Biochemist: Two chains to discuss. The target is a DUF7669 domain-containing protein from Methanoculleus, perhaps only one domain of it, and the binder is a nanobody. Both are numbered sequentially along the chain shown, so antibody numbering schemes don't apply.
Target: MVMVTHREILHAARLLVEITGNNEFTPEEIIVVLKCAGSSHPETDIRTEMRRCSVDSPKHHYTTYDYFEDIGRGRYRLIEKGL
Starting nanobody: DVQLVESGGGLVQAGGSLRLSCAASGFTISNYDMYWGRQAPGKGREWVSGINGASGQTAYASSVKGRFTISRDNAKNTLYLQMNNLKPEDTALYYCVKVDASYDSLRTGSPVNSYWGQGTQVTVSS

Modelled complex:
Amino acid sequence: MVMVTHREILHAARLLVEITGNNEFTPEEIIVVLKCAGSSHPETDIRTEMRRCSVDSPKHHYTTYDYFEDIGRGRYRLIEKGL
Amino acid sequence: DVQLVESGGGLVQAGGSLRLSCAASGFTISNYDMYWGRQAPGKGREWVSGINGASGQTAYASSVKGRFTISRDNAKNTLYLQMNNLKPEDTALYYCVKVDASYDSLRTGSPVNSYWGQGTQVTVSS
Repeated sequence: MVMVTHREILHAARLLVEITGNNEFTPEEIIVVLKCAGSSHPETDIRTEMRRCSVDSPKHHYTTYDYFEDIGRGRYRLIEKGL
Repeated sequence: DVQLVESGGGLVQAGGSLRLSCAASGFTISNYDMYWGRQAPGKGREWVSGINGASGQTAYASSVKGRFTISRDNAKNTLYLQMNNLKPEDTALYYCVKVDASYDSLRTGSPVNSYWGQGTQVTVSS
């Protein structure tokens, strides 16, 4: 695994939702979980990939996955394809 | 059977310390990523801290970083949370979590399965 993948981020989000029981999380929480899982990726790469997987983000692109919705104030949630 | 039994909670004054233990049976803790979570009265659950099974690398929620330390004793199959400089907002039911997700499971998209202890209450008075 050379780069942060959409699958790593998705599974970190699913883990957070499983542990918290709340479908709402921040990039900071994702970064912490990925670091615990052994990720060495820069925080900026993780943040960028989260935005690429968010359906309403300006960085969202047809080559990314529709896992998240940006719900404001730096918060995201999993949507249907991410659930 | 997988069992997780937390202990070490109690009533403590603000600024005080507690050490929580999570005795695990039915599996070897060093084979899995392990976590501490908490739930304050009337609030949702929070992820608090984690330790990587293979490497022992640790991570903390921003609200507890610098005050809490996760550790384990693999010979005793026990997970710990040292909590220092406790604050009233740390009042919660604290529980440990075993997660069956491996790196390969995350890569393949397999479901995340989790096992929970019943928790130990920490109450911090002002």
Where do they meet?

Structural biologist: Mostly on helical target residues. Leu15, Leu16, Ile19, Val32 and Cys36 offer a greasy surface, with Arg7, His11, Arg14, Glu18 and Lys35 adding polar and charged groups. In the starting model, the binder's Tyr35, Trp47, Ala59, Val99 and Trp116 pack on the greasy part. Its Arg45, Asn52 and Gln57 hydrogen-bond to target backbone, Ser114 bonds to Glu18, and the backbones of Leu106 and Gly109 bond to His11. Every verdict on binding here is a computed estimate read from a modelled interface, and the structures are models too; nothing has been measured.

Biochemist: The first step is S105T, in CDR3. Ser105 only grazes the target's His11. How would you classify the swap's effect on affinity: enhancing, neutral or detrimental?

Structural biologist: Neutral, by prediction, so the parent stays as it is. Thr105 has no steady contact with the target, and the binder's Trp116 no longer packs on Glu18. Threonine keeps serine's hydroxyl and adds only a methyl, which probably explains the small effect.

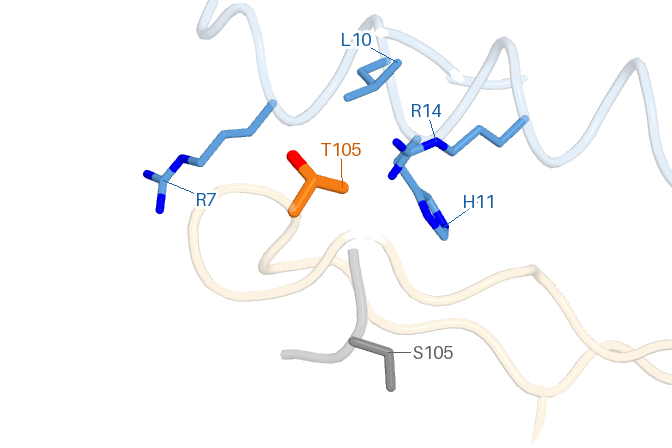
Close-up of S105T, with the old side chain in gray, the new one in orange and target residues Arg7, Leu10, His11 and Arg14 in blue. In every panel, a dashed line is a polar contact in that particular model; the description keeps to bonds found in a majority of the models.

Biochemist: Next is A59Y, in CDR2. Ala59 packs on the target's Val32 and Cys36. Is the variant predicted to improve on the parent?

Structural biologist: No, it comes out roughly equal, and Ala59 stays. Tyr59 packs on Lys35 and Cys36 and hydrogen-bonds to the backbone of Lys35. Elsewhere, the binder's Tyr95 gains a bond to the backbone of Ile19, while Arg45 loses its bond there and Asn52 loses one to the backbone of Ala37. The gains and losses may simply offset each other.

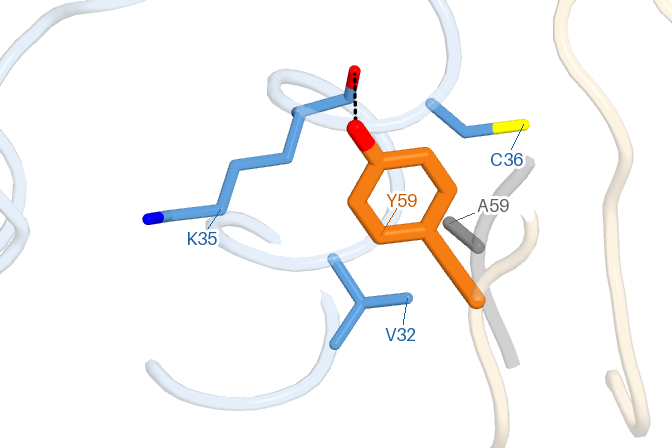
Close-up of A59Y beside target residues Val32, Lys35 and Cys36.

Biochemist: Then I51L, also in CDR2, where Ile51 lies at the edge of contact with Cys36. Would this swap compromise the binder's hold?

Structural biologist: Unlikely; the hold is expected to stay the same, and the parent is unchanged. Leu51 makes the same marginal contact with Cys36. The two side chains are equally greasy and equal in size, so a flat result is reasonable.

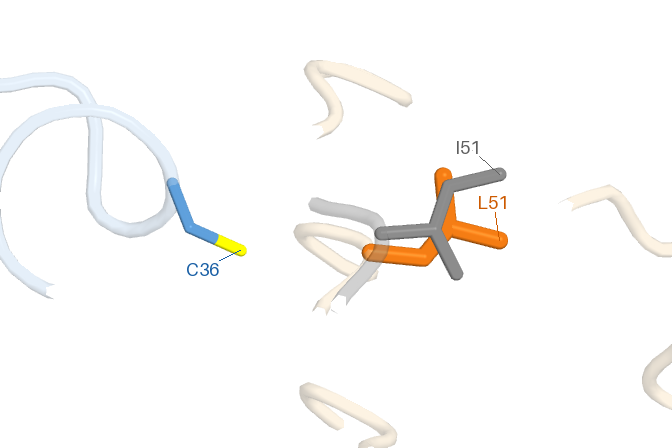
Close-up of I51L beside target residue Cys36.

Biochemist: One position back is G50D. Gly50 has no side chain and just brushes Cys36. Enhancing, neutral or detrimental?

Structural biologist: Detrimental, and by a wide margin in the predictions. Gly50 is kept. The model can't place this variant reliably, so there are no new contacts to read. Aspartate brings both bulk and negative charge to a spot that had neither, and either could be the problem.

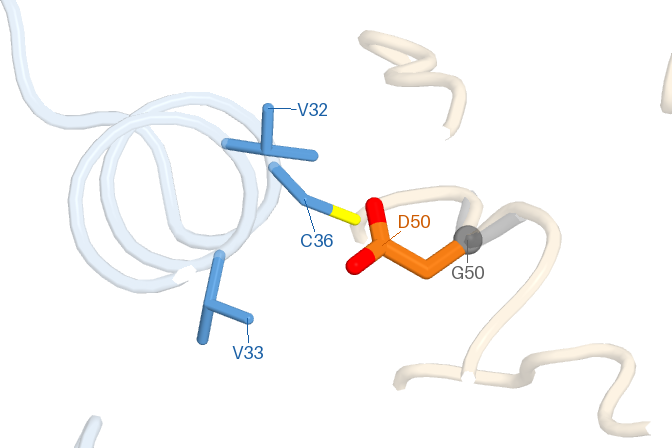
Close-up of G50D, with the variant laid onto the earlier design's pose, beside target residues Val32, Val33 and Cys36.

Biochemist: Now CDR3 again, with A101M. Ala101 has no steady contact with the target. Is an improvement on the parent predicted?

Structural biologist: Yes, a plain one, so Met101 is carried forward. It packs on His11, Arg14 and Leu15. The binder also settles into a somewhat different pose, in which its Tyr103 packs on His11 and its Val112 on Glu18. A long, greasy side chain probably covers surface that alanine is too short to reach.

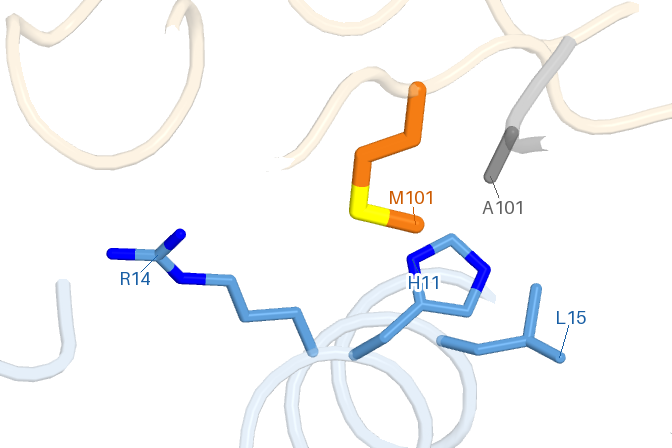
Close-up of A101M, with the old binder laid onto the new pose, beside target residues His11, Arg14 and Leu15.

Biochemist: With Met101 in the parent, the next step is Y35K in CDR1. Tyr35 packs on Leu15 and Ile19. Does the swap likely compromise the hold?

Structural biologist: Yes, severely, according to the predictions, and Tyr35 stays. No trustworthy pose comes back for the variant. Lysine replaces an aromatic ring with a charged chain against two greasy leucine and isoleucine side chains, which is likely a poor match.

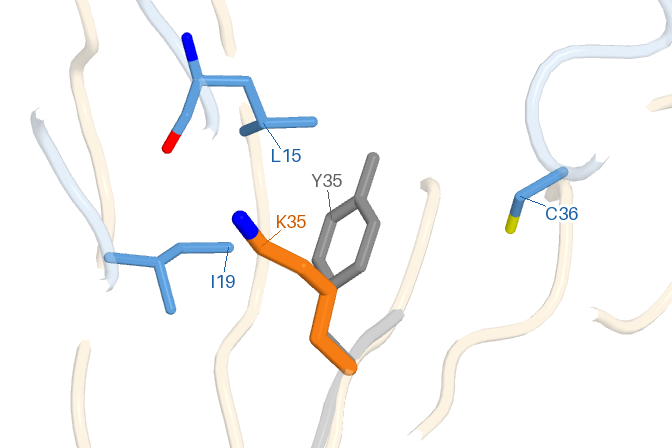
Close-up of Y35K, with the variant laid onto the earlier design's pose, beside target residues Leu15, Ile19 and Cys36.

Biochemist: S102T sits right beside Met101 in CDR3. Ser102 has no steady contact with the target. How do you classify this one?

Structural biologist: Enhancing, as modelled, and plainly so. Thr102 joins Met101 in the parent. Yet Thr102 has no steady target contact either, and no other contact changes, so the contacts don't explain the gain.

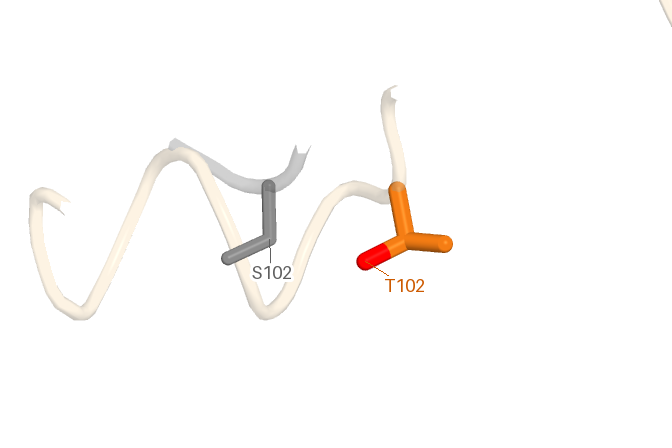
Close-up of S102T, where no target residue is close enough to be drawn.

Biochemist: On to Y103L, the next residue along. In the current parent, Tyr103 makes only light contact with Met3 and Arg7. Better than the parent, or not?

Structural biologist: Not better: the prediction is a large step backward, and Tyr103 is retained. Leu103 touches Arg7 and His11 just as lightly. Leucine gives up the tyrosine's polar hydroxyl beside a charged arginine, which may matter, but such faint contacts hardly account for so big a drop.

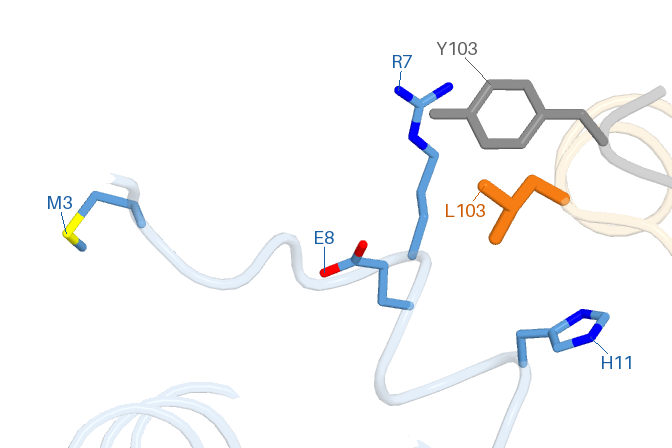
Close-up of Y103L beside target residues Met3, Arg7, Glu8 and His11.

Biochemist: Next is S114R, late in CDR3. Ser114 packs on Glu18 and hydrogen-bonds to it. Would arginine weaken the hold?

Structural biologist: Yes, the hold is predicted to suffer badly, so Ser114 remains. The variant's pose is too uncertain to yield contacts. Opposite charges should attract here, so charge alone doesn't account for the loss; arginine's much greater size is the likelier trouble.

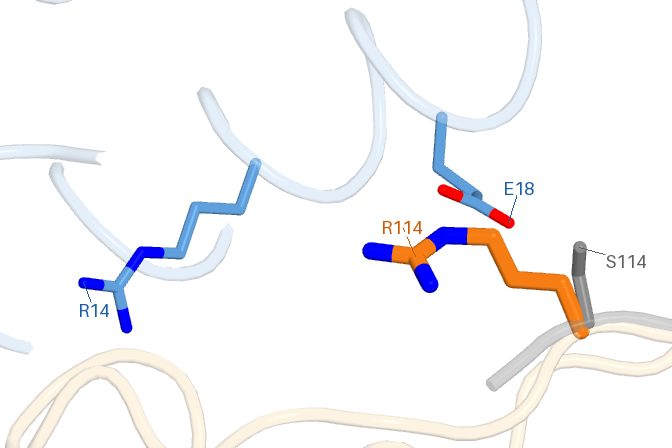
Close-up of S114R, with the variant laid onto the earlier design's pose, beside target residues Arg14 and Glu18.

Biochemist: Back to Tyr103, this time as Y103D. The old residue is the same one, lightly touching Met3 and Arg7. What is the effect on affinity?

Structural biologist: Neutral, in the predictions, and the parent keeps its tyrosine. Asp103 forms a salt bridge with Arg7, as opposite charges would suggest. Losing the aromatic ring is evidently tolerated here, so that can't be what sinks Y103L.

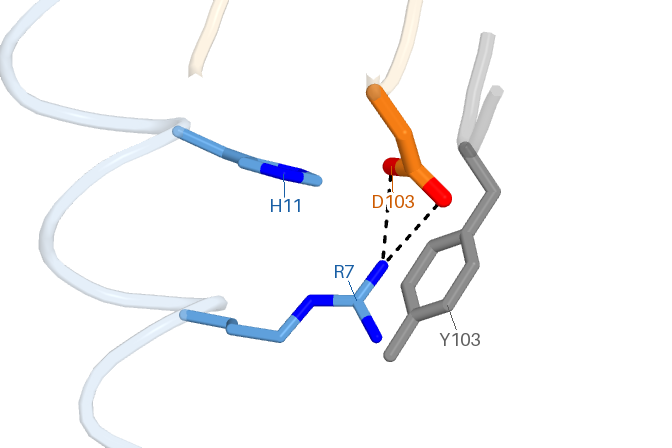
Close-up of Y103D, with the old binder laid onto the new pose, beside target residues Arg7 and His11.

Biochemist: N52R returns us to CDR2. Asn52 hydrogen-bonds to the backbone of Cys36. Is the arginine variant predicted to beat the parent?

Structural biologist: No, it falls far behind, and Asn52 stays. Again the model offers no dependable placement. Arginine can still hydrogen-bond, but it is much larger and charged, and probably doesn't fit where asparagine does.

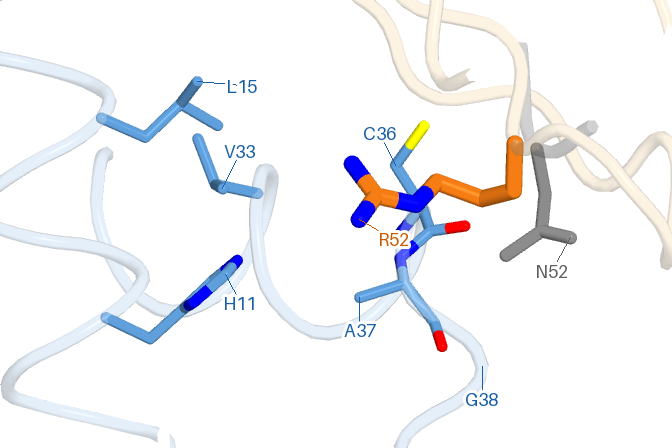
Close-up of N52R, with the variant laid onto the earlier design's pose, beside target residues His11, Leu15, Val33, Cys36, Ala37 and Gly38.

Biochemist: Then G109F, in CDR3. In the current parent, Gly109 just reaches Arg14. Does phenylalanine put the hold at risk?

Structural biologist: Unlikely; the hold is expected to tighten, by a plain margin. Phe109 enters the parent alongside Met101 and Thr102. Its ring packs on His11, and its backbone hydrogen-bonds to Arg14. Nearby, the binder's Asp104 forms a salt bridge with Arg14, Arg107 packs on Arg7, and Thr108 bonds to the backbone of Arg7. In exchange, Met101 stops packing on His11, Val112 leaves Glu18, and Arg45 loses a bond to the backbone of Glu18. A large aromatic group probably gives this loop a firmer footing than glycine can.

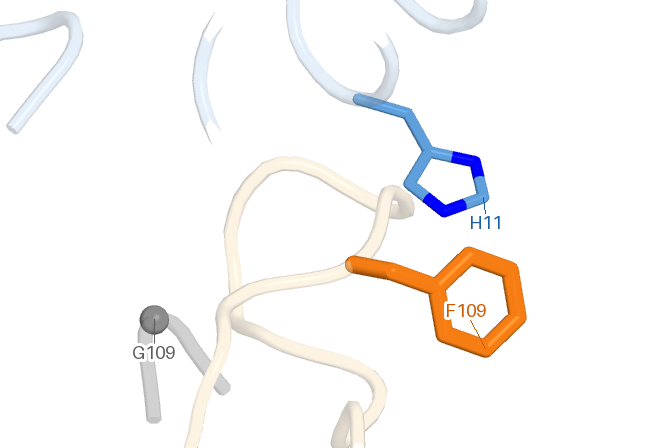
Close-up of G109F, with the old binder laid onto the new pose, beside target residue His11.

Biochemist: With those three swaps in place, D33N in CDR1 comes up. Asp33 has no steady contact with the target. Enhancing, neutral or detrimental?

Structural biologist: Detrimental, with a large predicted loss, so Asp33 stays. Asn33 lightly touches Cys36 and Ala37. Arg45 regains its bond to the backbone of Glu18, Met101 packs on Leu15, and Tyr103 bonds to Glu8. Against that, Trp47 loses Val33, Gln57 loses Cys36 and Val99 loses Glu18. The swap removes a negative charge at almost constant size, but this mixed set of contacts doesn't explain the size of the drop.

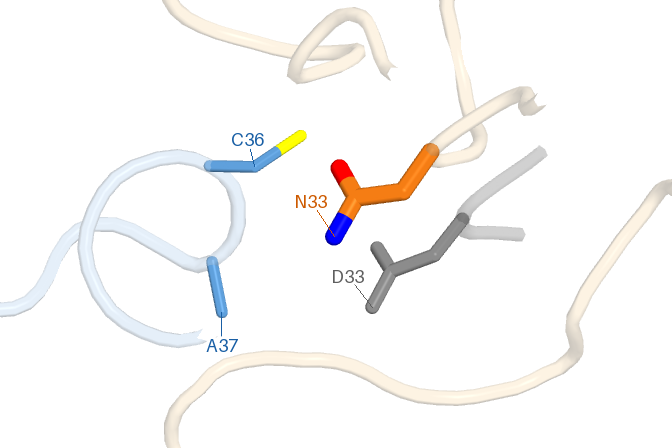
Close-up of D33N beside target residues Cys36 and Ala37.

Biochemist: Position 59 comes up again, as A59T. In this parent, Ala59 packs on Val32, Lys35 and Cys36. Is the variant an improvement?

Structural biologist: No, the predictions show a large step backward, and alanine is kept. Thr59 still packs on Lys35 and Cys36 but not on Val32. Gln57 also loses Cys36, and Ser110 loses its hydrogen bond to Arg14. Missing Val32 can't be the whole story, since Tyr59 misses it too and comes out level in the starting design. Perhaps threonine adds a polar group without tyrosine's extra bond to Lys35.

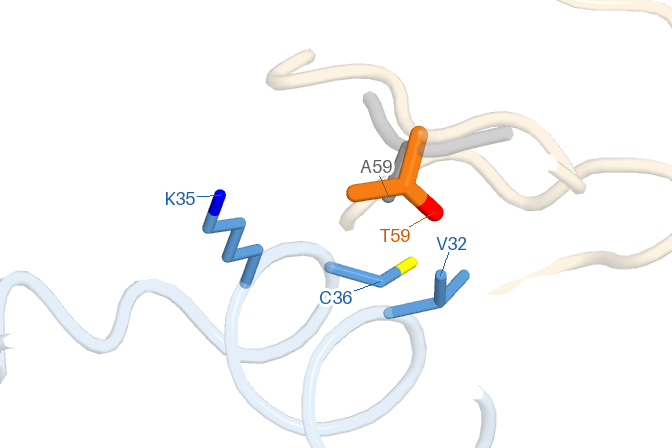
Close-up of A59T beside target residues Val32, Lys35 and Cys36.

Biochemist: And N52L? Asn52 still bonds to the backbone of Cys36. Does leucine compromise the hold?

Structural biologist: Very likely, and heavily, by prediction; asparagine stays. Leu52 packs on Cys36 and Ala37, but its greasy side chain can't hydrogen-bond. Gln57's packing on Cys36 and Ser110's bond to Arg14 go as well. The lost polar contact probably costs more than the new packing returns.

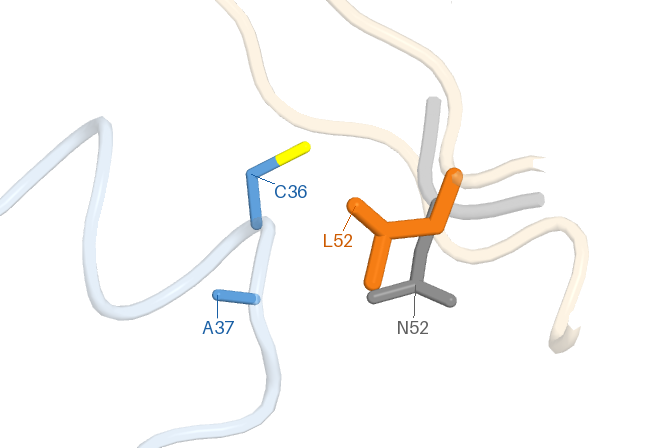
Close-up of N52L beside target residues Cys36 and Ala37.

Biochemist: R107Q is in CDR3. Arg107 packs on the target's Arg7, although the two carry like charges. How does the swap classify?

Structural biologist: Neutral, as computed, and Arg107 stays. Gln107 keeps the packing and adds a hydrogen bond to Arg7. Removing the like charge looks favorable on paper, yet no net gain is predicted.

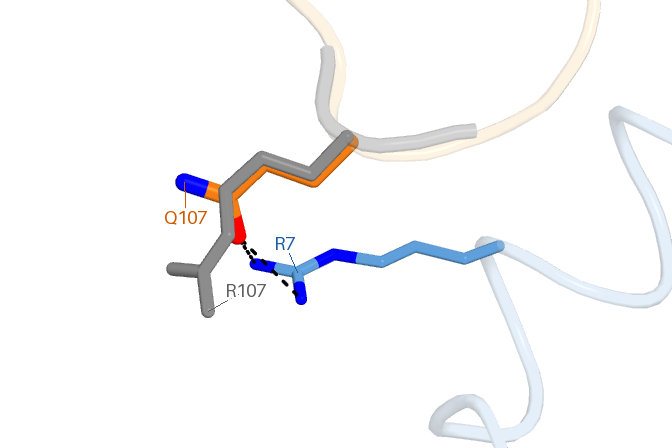
Close-up of R107Q beside target residue Arg7.

Biochemist: M101I revisits a residue the parent has already changed. Met101 now has only slight contact with His11 and Leu15. Is isoleucine predicted to do better?

Structural biologist: No, it is a step backward, plain but not among the largest. Methionine stays. Ile101 packs on His11, while Asn52 and Gln57 gain bonds to the backbones of Ala37 and Lys35. However, Gln57 no longer packs on Cys36, Arg107 no longer packs on Arg7, and Thr108 loses its bond to Arg7's backbone. Isoleucine is greasy too, but shorter and branched, and that shape may suit the spot less well.

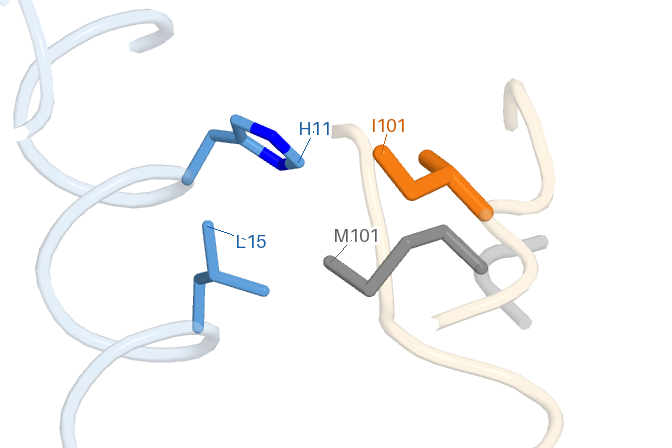
Close-up of M101I beside target residues His11 and Leu15.

Biochemist: N113Y puts a large aromatic near the end of CDR3. Asn113 has no steady contact with the target. Is the hold in danger?

Structural biologist: Unlikely; it is predicted to stay about the same, and the parent doesn't change. Tyr113 only skims Glu18. With so little contact before or after, a flat result is unsurprising.

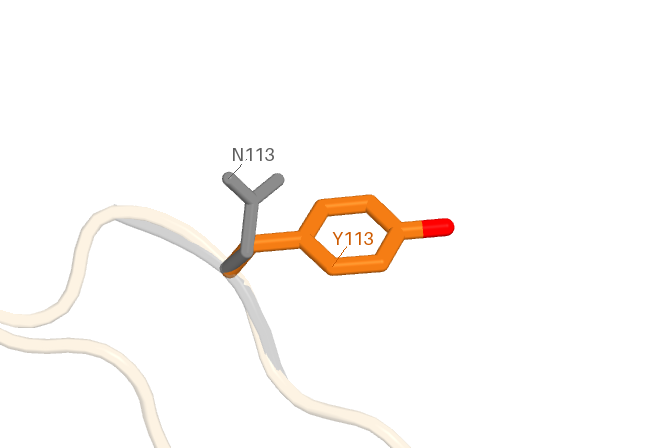
Close-up of N113Y, where no target residue is close enough to be drawn.

Biochemist: Now S114N. Ser114 packs on Glu18 and hydrogen-bonds to it. What does asparagine do to affinity?

Structural biologist: It is detrimental, with a large predicted loss, so serine stays. Asn114 has just faint contact with Leu15 and Glu18, and the pose moves. Tyr35 picks up Cys36, and Arg45 and Asn52 gain bonds to the backbones of Glu18 and Ala37, but Trp47 loses Leu16 and Val33, and Gln57 loses Cys36. Asparagine is polar as well, so its larger size is the likelier fault, as with arginine.

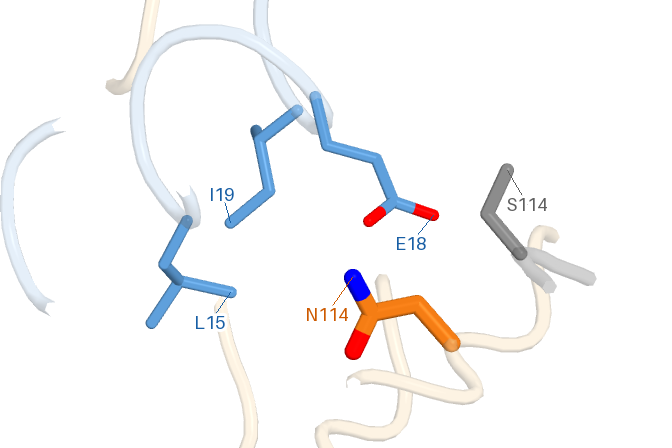
Close-up of S114N beside target residues Leu15, Glu18 and Ile19.

Biochemist: That completes the set. Which design stands at the end?

Structural biologist: The parent carrying A101M, S102T and G109F. It is predicted to bind far better than the starting design, though the modelled interface earns only moderate confidence.
Final nanobody: DVQLVESGGGLVQAGGSLRLSCAASGFTISNYDMYWGRQAPGKGREWVSGINGASGQTAYASSVKGRFTISRDNAKNTLYLQMNNLKPEDTALYYCVKVDMTYDSLRTFSPVNSYWGQGTQVTVSS

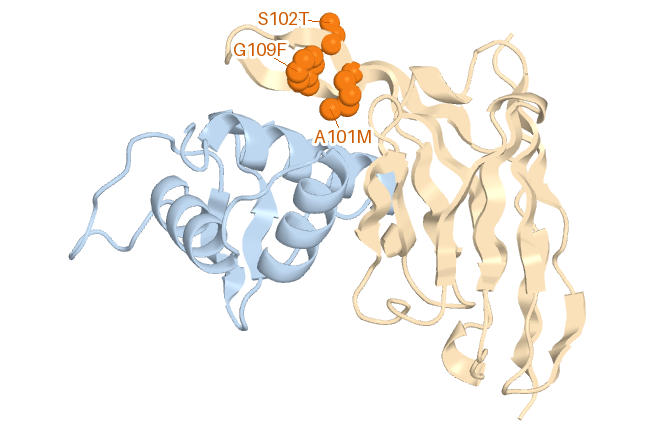
The whole final complex, with the target in pale blue, the binder in pale orange and the side chains that differ from the start as orange spheres.

Biochemist: So what does this target want from a binder?

Structural biologist: The predictions favor greasy and aromatic side chains over Leu15, Ile19, Val32 and Cys36. Tyr35 and Trp47 supply them, though only Tyr35 is tested, and lysine fails there. Along the His11 side, they favor methionine at 101, over both alanine and isoleucine, and phenylalanine over glycine at 109.

Biochemist: And the polar positions?

Structural biologist: Keep Asn52 for the backbone of Cys36, since neither arginine nor leucine replaces it. Keep a small serine at 114 against Glu18, because both larger polar residues do badly. Near Arg7, position 103 accepts tyrosine or aspartate but not leucine, and position 107 takes arginine or glutamine equally.

Biochemist: What should a designer avoid?

Structural biologist: Avoid aspartate at 50 and threonine at 59; tyrosine at 59 is level, but only in the starting design. Leave Asp33 alone and keep Thr102, even though the contacts explain neither. The conservative swaps at 51 and 105, and tyrosine at 113, change little, so those positions look like poor places to seek gains. All of this is what the models favor, and whether any of these designs really binds is still unknown.